# Minibinder mutants against an archaeal Ribonuclease Y

Target, Ribonuclease Y: MSMIPDPEQCYRLLREAGCSDEVINHCEAVRKVAVRIAKKAHANIQLVEAGALLHDIGRSKTQGIMHGIEGAKIATELGLPLSIVNIIERHLGAGIPIEEAETLGLPPKDYMPITLEEKIVAHADNLIDNDREHPIEIEVEKALKKGHTKHAERLMELHRELSQRCGMDLNDI

Starting binder: NEPKRRRIRFVKRILEDHRKDARVLKIVLFLLQHNAAALAPDEHIEMKMIIEVANMILKYMKENGNKDKKFKSETEALLKQLN

In silico complex, binder last:
Amino acid sequence: MSMIPDPEQCYRLLREAGCSDEVINHCEAVRKVAVRIAKKAHANIQLVEAGALLHDIGRSKTQGIMHGIEGAKIATELGLPLSIVNIIERHLGAGIPIEEAETLGLPPKDYMPITLEEKIVAHADNLIDNDREHPIEIEVEKALKKGHTKHAERLMELHRELSQRCGMDLNDI
Amino acid sequence: NEPKRRRIRFVKRILEDHRKDARVLKIVLFLLQHNAAALAPDEHIEMKMIIEVANMILKYMKENGNKDKKFKSETEALLKQLN
Repeated sequence: MSMIPDPEQCYRLLREAGCSDEVINHCEAVRKVAVRIAKKAHANIQLVEAGALLHDIGRSKTQGIMHGIEGAKIATELGLPLSIVNIIERHLGAGIPIEEAETLGLPPKDYMPITLEEKIVAHADNLIDNDREHPIEIEVEKALKKGHTKHAERLMELHRELSQRCGMDLNDI
Repeated sequence: NEPKRRRIRFVKRILEDHRKDARVLKIVLFLLQHNAAALAPDEHIEMKMIIEVANMILKYMKENGNKDKKFKSETEALLKQLN
């Protein structure tokens, strides 16, 4: 699969990997938001759509923080483009810098989204709770209740950046 | 606009719950600025709610002995913008 998969192919890949209905419904909700953002931001819609659908494929193997790395591994084994592998690996929250990775139990690597498409998928995920949209303030409060102030700051910075690119507050996308 | 009022009330709650944390005060100001930028000119209720929370930042800075002059100026600039 050197091509970007279409939505039907993505759906099959999720089911074949063993993702639950809850995971698949979550990914669909994220896809809808991500595509709306991509249109407004003039991003690669095909890539964002596939990346959003596949972002949680690693939940077939684990429900923990490693699901991004496990998902990237699965995507690599499936022969998916590196652009999709990177979206999956870099989607947690607003990214995880190398300084925080080891403390969180991740291999010591930088997991910050870099491309516009990576940023869109990660942030669309932040605007979805299970299968429902919610404002970024809810995710900020969750991070602050856990004492994760730097994570809260990164969430806000990503929200502002993408809102500016879209010309609107993403809470209203 | 009720969705916007709900967001501002949420920001106020964050501030009340973390009023002694200087980094959270900065996060709250950022959220107020973001919400203020989204307001239409005739959304006076929402403006007043943002003004209230911005004044709470200044009150908590004083109570905490927070001497960050740049942060204080930024908060006052938001108040001036909305008045």

Every structure and binding outcome described here comes from computation rather than experiment.

## 1. L to M at position 31

In the binder's second helix, L31 rests against target E137 and M156. With methionine there, predicted affinity falls, and the starting design remains the incumbent. M31 also reaches target V140, but binder R7 trades its salt bridge with target D172 for others, and binder F10 loses target I138. These changes may outweigh the added contact.

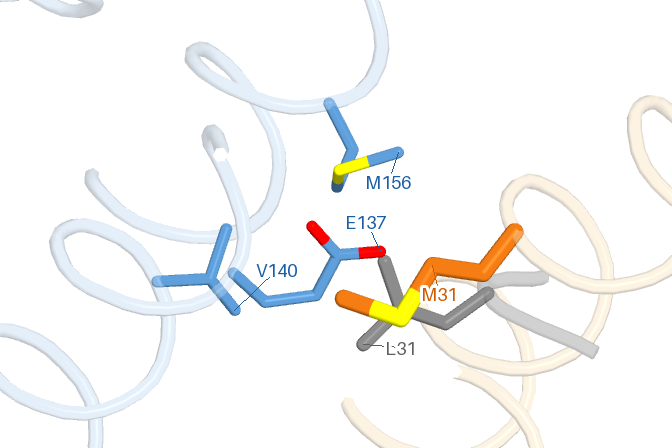
L to M at position 31 beside target E137, V140 and M156, with the old side chain gray, the new one orange and target residues blue. Throughout, dashed lines are the polar contacts of just the one model drawn; the discussion ignores those that don't recur across predictions.

## 2. N to S at position 83

N83, the binder's last residue, has no lasting contact with the target. Predicted affinity is essentially unchanged with serine, so the incumbent stays. S83 makes no steady contact either, which probably explains the indifference.

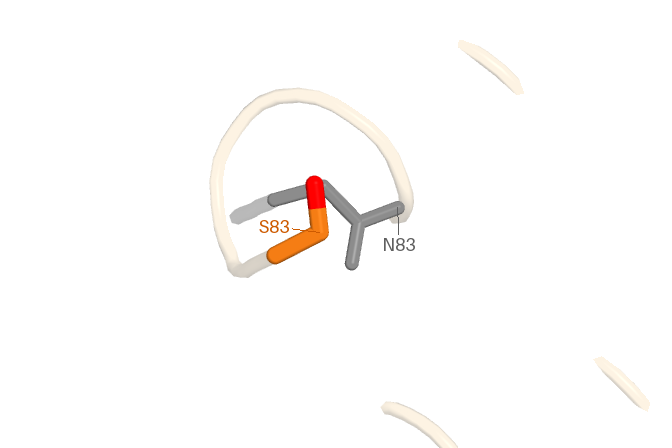
N to S at position 83, with no target residue near enough to draw.

## 3. F to K at position 30

F30, in the binder's second helix, lies against target M156 and R160. The lysine mutant is a better predicted binder and becomes the incumbent. K30 only grazes M156, so extra contact does not explain the gain. Perhaps the bulky ring hinders the helix from settling against the target.

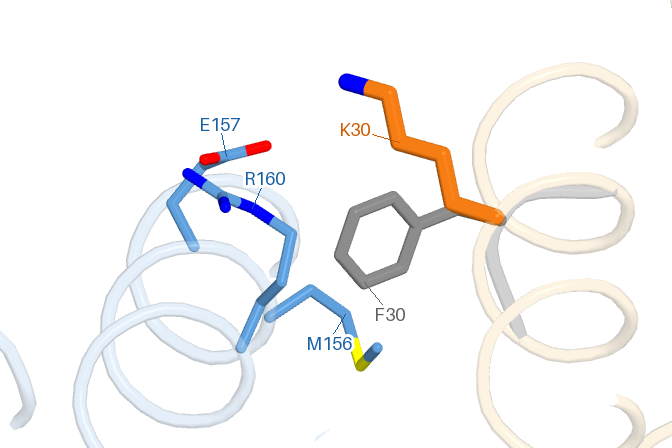
F to K at position 30, near target M156, E157 and R160.

## 4. R to L at position 7

From the binder's first helix, R7 touches target P135, E137 and N171 and forms a salt bridge with D172. Predicted affinity falls sharply with leucine, and the mutation is dropped. The mutant cannot be placed reliably on the target. A likely cause is the loss of a long, positive side chain beside an acidic patch.

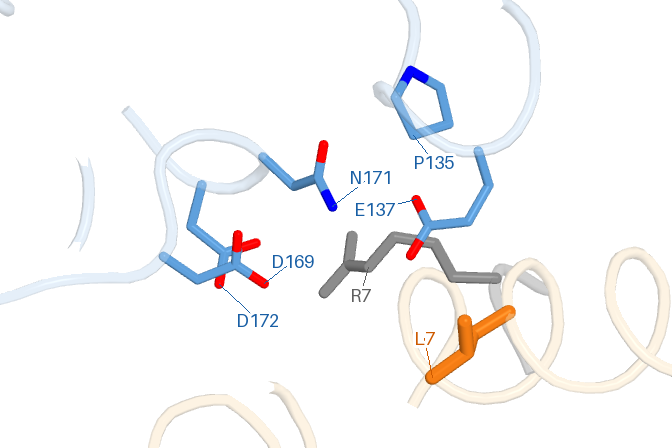
R to L at position 7, overlaid on the earlier pose with target P135, E137, N171 and D172.

## 5. I to L at position 27

In the incumbent, I27 of the second helix touches only target E153. Leucine makes a far better predicted binder, which is carried forward with K30. L27 contacts target L144, A152, E153 and M156, while binder R7 gains a hydrogen bond to the backbone of target N171. Leucine is the same size as isoleucine but branches farther from the backbone, which probably suits this largely nonpolar pocket.

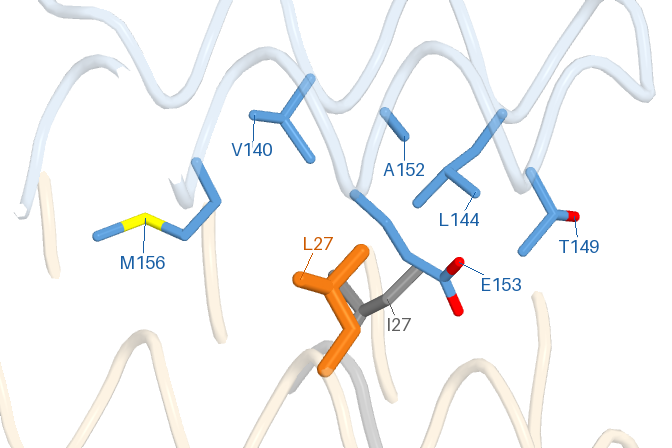
I to L at position 27, among target L144, A152, E153 and M156.

## 6. A to L at position 38

Farther along the second helix, binder A38 sits against target D169. The leucine mutant is a much poorer predicted binder, so alanine stays. L38 still touches only D169, and binder R7 loses its hydrogen bond to target N171 while gaining a salt bridge to D169. A larger, greasy side chain may crowd this charged corner.

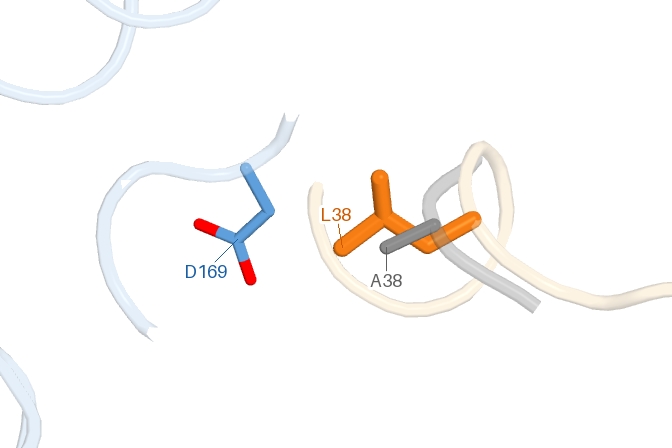
A to L at position 38, next to target D169.

## 7. L to M at position 27

Binder L27 nestles among target L144, A152, E153 and M156. On changing it to methionine, predicted affinity falls steeply, and the incumbent holds. M27 touches the same four residues, though binder F10 loses target E137 and binder H34 loses M156. The contacts explain little of so large a drop; flexible methionine may fit less snugly.

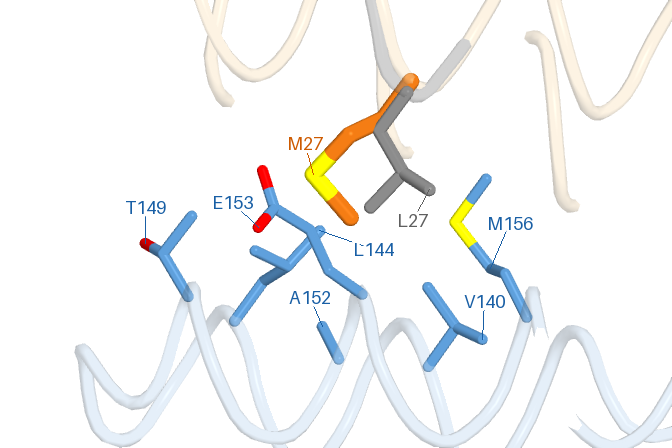
L to M at position 27, with target L144, A152, E153 and M156.

## 8. V to I at position 11

V11, in the binder's first helix, just brushes target E137. Isoleucine gives a poorer predicted binder and is not kept. I11 makes fuller contact with E137, but its neighbour F10 loses that same residue. The extra methyl group seems to displace an existing contact while placing more hydrocarbon beside a charge.

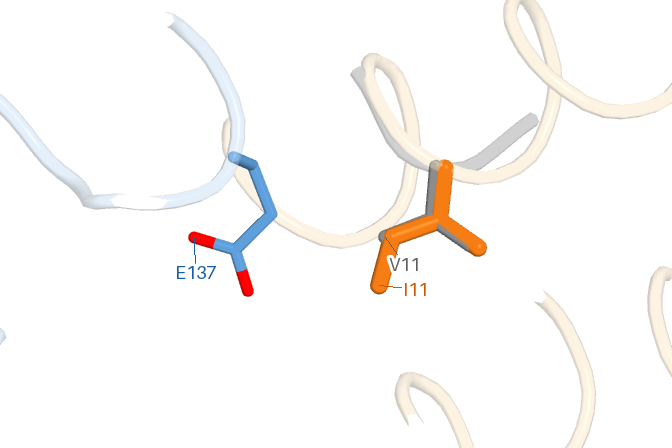
V to I at position 11, beside target E137.

## 9. R to H at position 23

Early in the second helix, binder R23 lies along target T149, K150 and E153, forming a salt bridge with the last. Predicted affinity falls a long way with histidine, so arginine remains. H23 touches only T149, and binder L27 loses target A152. Histidine, shorter and mostly neutral, probably cannot replace arginine's reach or charge.

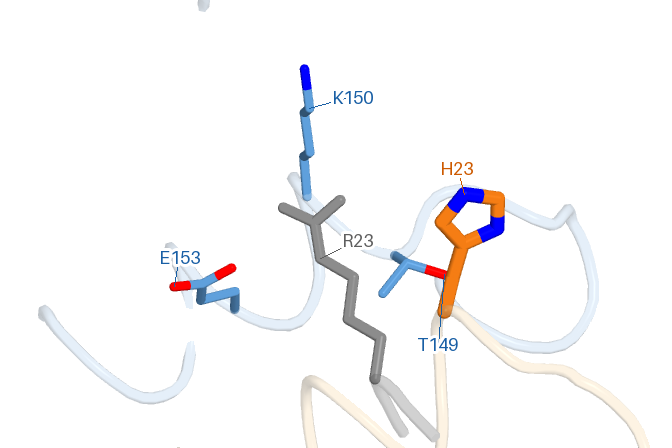
R to H at position 23, near target T149, K150 and E153.

## 10. L to M at position 31

With K30 and L27 in place, binder L31 touches only target M156. Predicted affinity rises with methionine, and this mutant becomes the incumbent. M31 reaches target E137, V140 and M156, just as in the first mutant, but now no contacts are lost elsewhere. The changes at positions 27 and 30 may let the binder accommodate the longer side chain. A mutation's value can depend on its background.

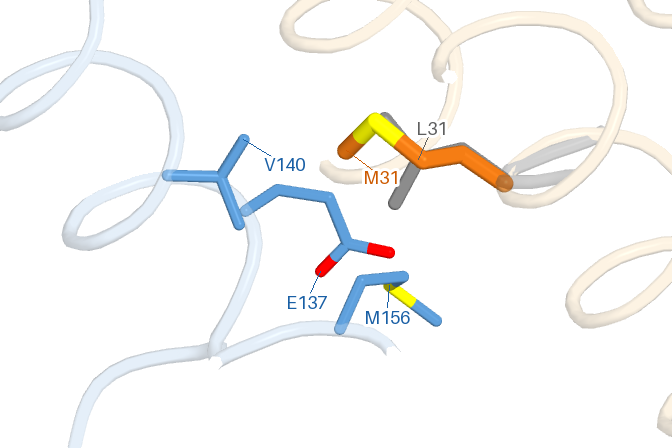
L to M at position 31, facing target E137, V140 and M156.

## 11. L to R at position 27

Binder L27 contacts target L144, A152 and M156, as well as the acidic E153. Arginine yields a far poorer predicted binder and is discarded. No dependable bound structure emerges. Burying a large charged group among nonpolar residues probably costs more than pairing with E153 could repay.

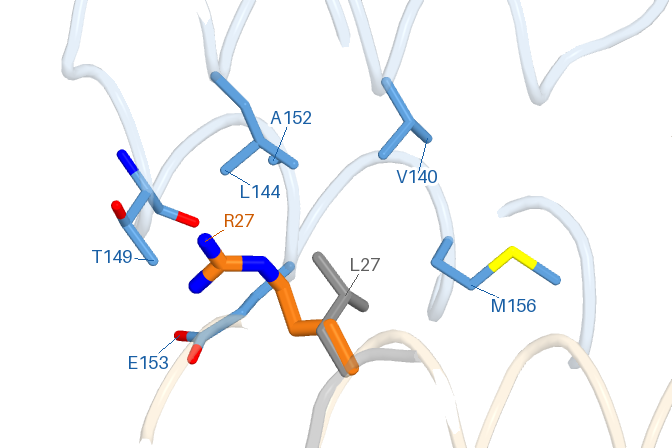
L to R at position 27, overlaid on the earlier pose with target L144, A152, E153 and M156.

## 12. K to F at position 30

The incumbent's K30 has no persistent target contact. When phenylalanine returns, predicted affinity falls heavily, so lysine is retained. The mutant's placement is too uncertain for its contacts to be read. The result agrees with the third mutant and again suggests that the ring interferes with docking.

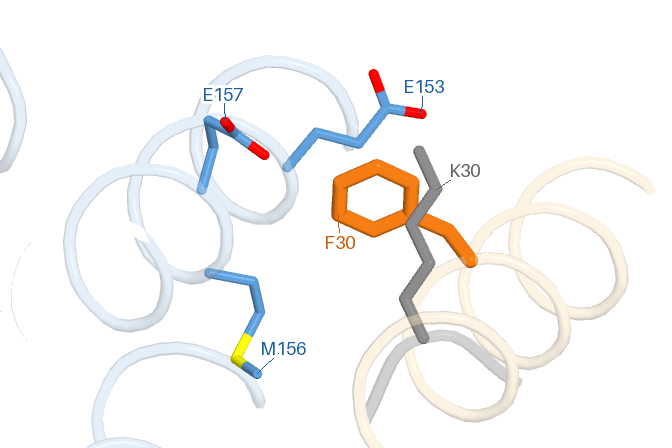
K to F at position 30, near target E153, M156 and E157.

## 13. R to S at position 7

Binder R7 touches target P135, E137 and N171, hydrogen-bonds to the N171 backbone and pairs with D172. The serine mutant is a much poorer predicted binder, leaving the incumbent in place. S7 makes no stable contact, and the binder shifts. Its R6 forms salt bridges with target D169 and D172, apparently without compensating. As with leucine, losing arginine seems to remove an anchor.

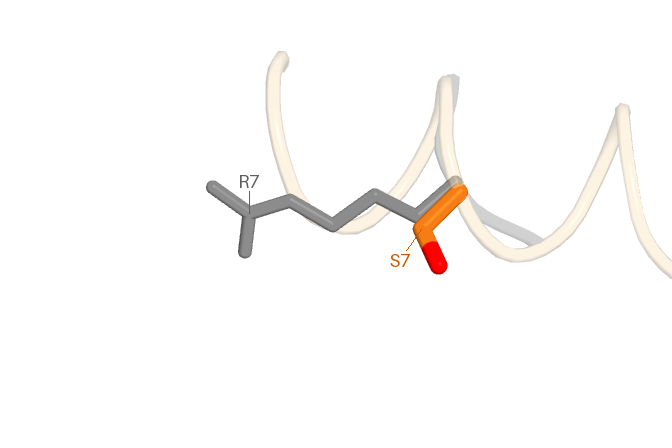
R to S at position 7, with the old binder overlaid on the new pose and no target residue near enough to draw.

## 14. L to F at position 27

Binder L27 occupies the pocket formed by target L144, A152, E153 and M156. Predicted affinity falls sharply with phenylalanine, and leucine stays. F27 keeps those partners and adds target V140, but the binder moves and its R7 no longer lies against target P135 and N171. The ring is probably too large to fit without disturbing the rest of the interface.

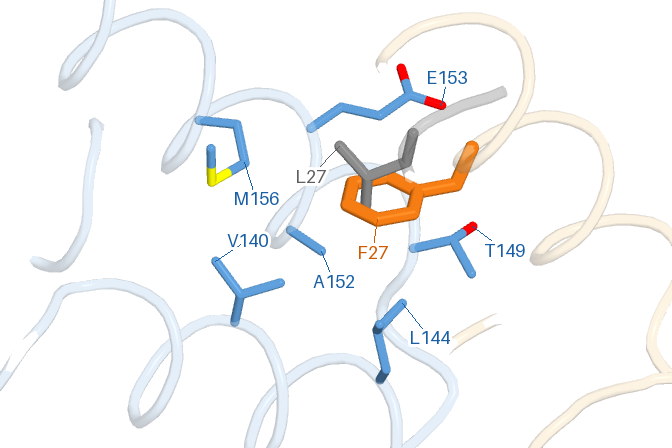
L to F at position 27, among target V140, L144, A152, E153 and M156.

## 15. K to L at position 4

K4, in the binder's first helix, makes only glancing contact with target D172. Leucine produces a poorer predicted binder and is not adopted. L4 has no regular target partner, and binder A38 loses target D169. Lysine may offer a longer-range attraction to this acidic patch.

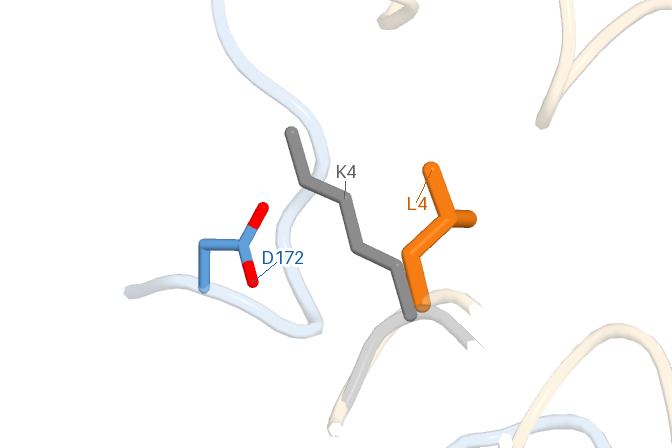
K to L at position 4, near target D172.

## What this target wants from a binder

The best design of the series carries I to L at position 27, F to K at position 30 and L to M at position 31. It is a far better predicted binder than the start, with a confidently modelled interface.

Final binder: NEPKRRRIRFVKRILEDHRKDARVLKLVLKMLQHNAAALAPDEHIEMKMIIEVANMILKYMKENGNKDKKFKSETEALLKQLN

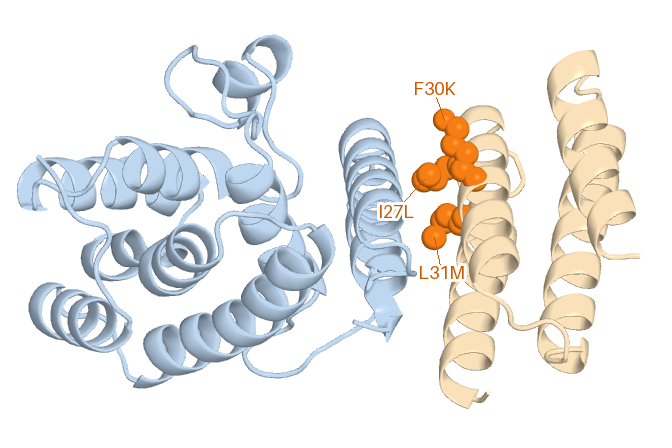
The final complex, with the target pale blue, the binder pale orange and side chains that differ from the start as orange spheres.

The predictions favor a nonpolar centre of the right shape: leucine at binder position 27 against target L144, A152 and M156, and, once L27 and K30 are present, methionine at 31 reaching target V140. On either side they favor arginines, with binder R7 paired to target D172 and binder R23 to target E153. Lysine is preferred to the hydrophobic alternatives tried at binder positions 4 and 30, despite making little contact.

The modelled interface also includes a salt bridge from binder R13 to target E141, and hydrogen bonds from binder H34 to target H159 and D169 and from binder N35 to target E137. No mutant tests these.

The predictions argue against shortening or neutralizing either arginine, enlarging binder V11 or A38, and placing phenylalanine at 30. At position 27, isoleucine, methionine, phenylalanine and arginine all trail leucine by a wide margin. An added contact is best judged alongside whatever it displaces elsewhere.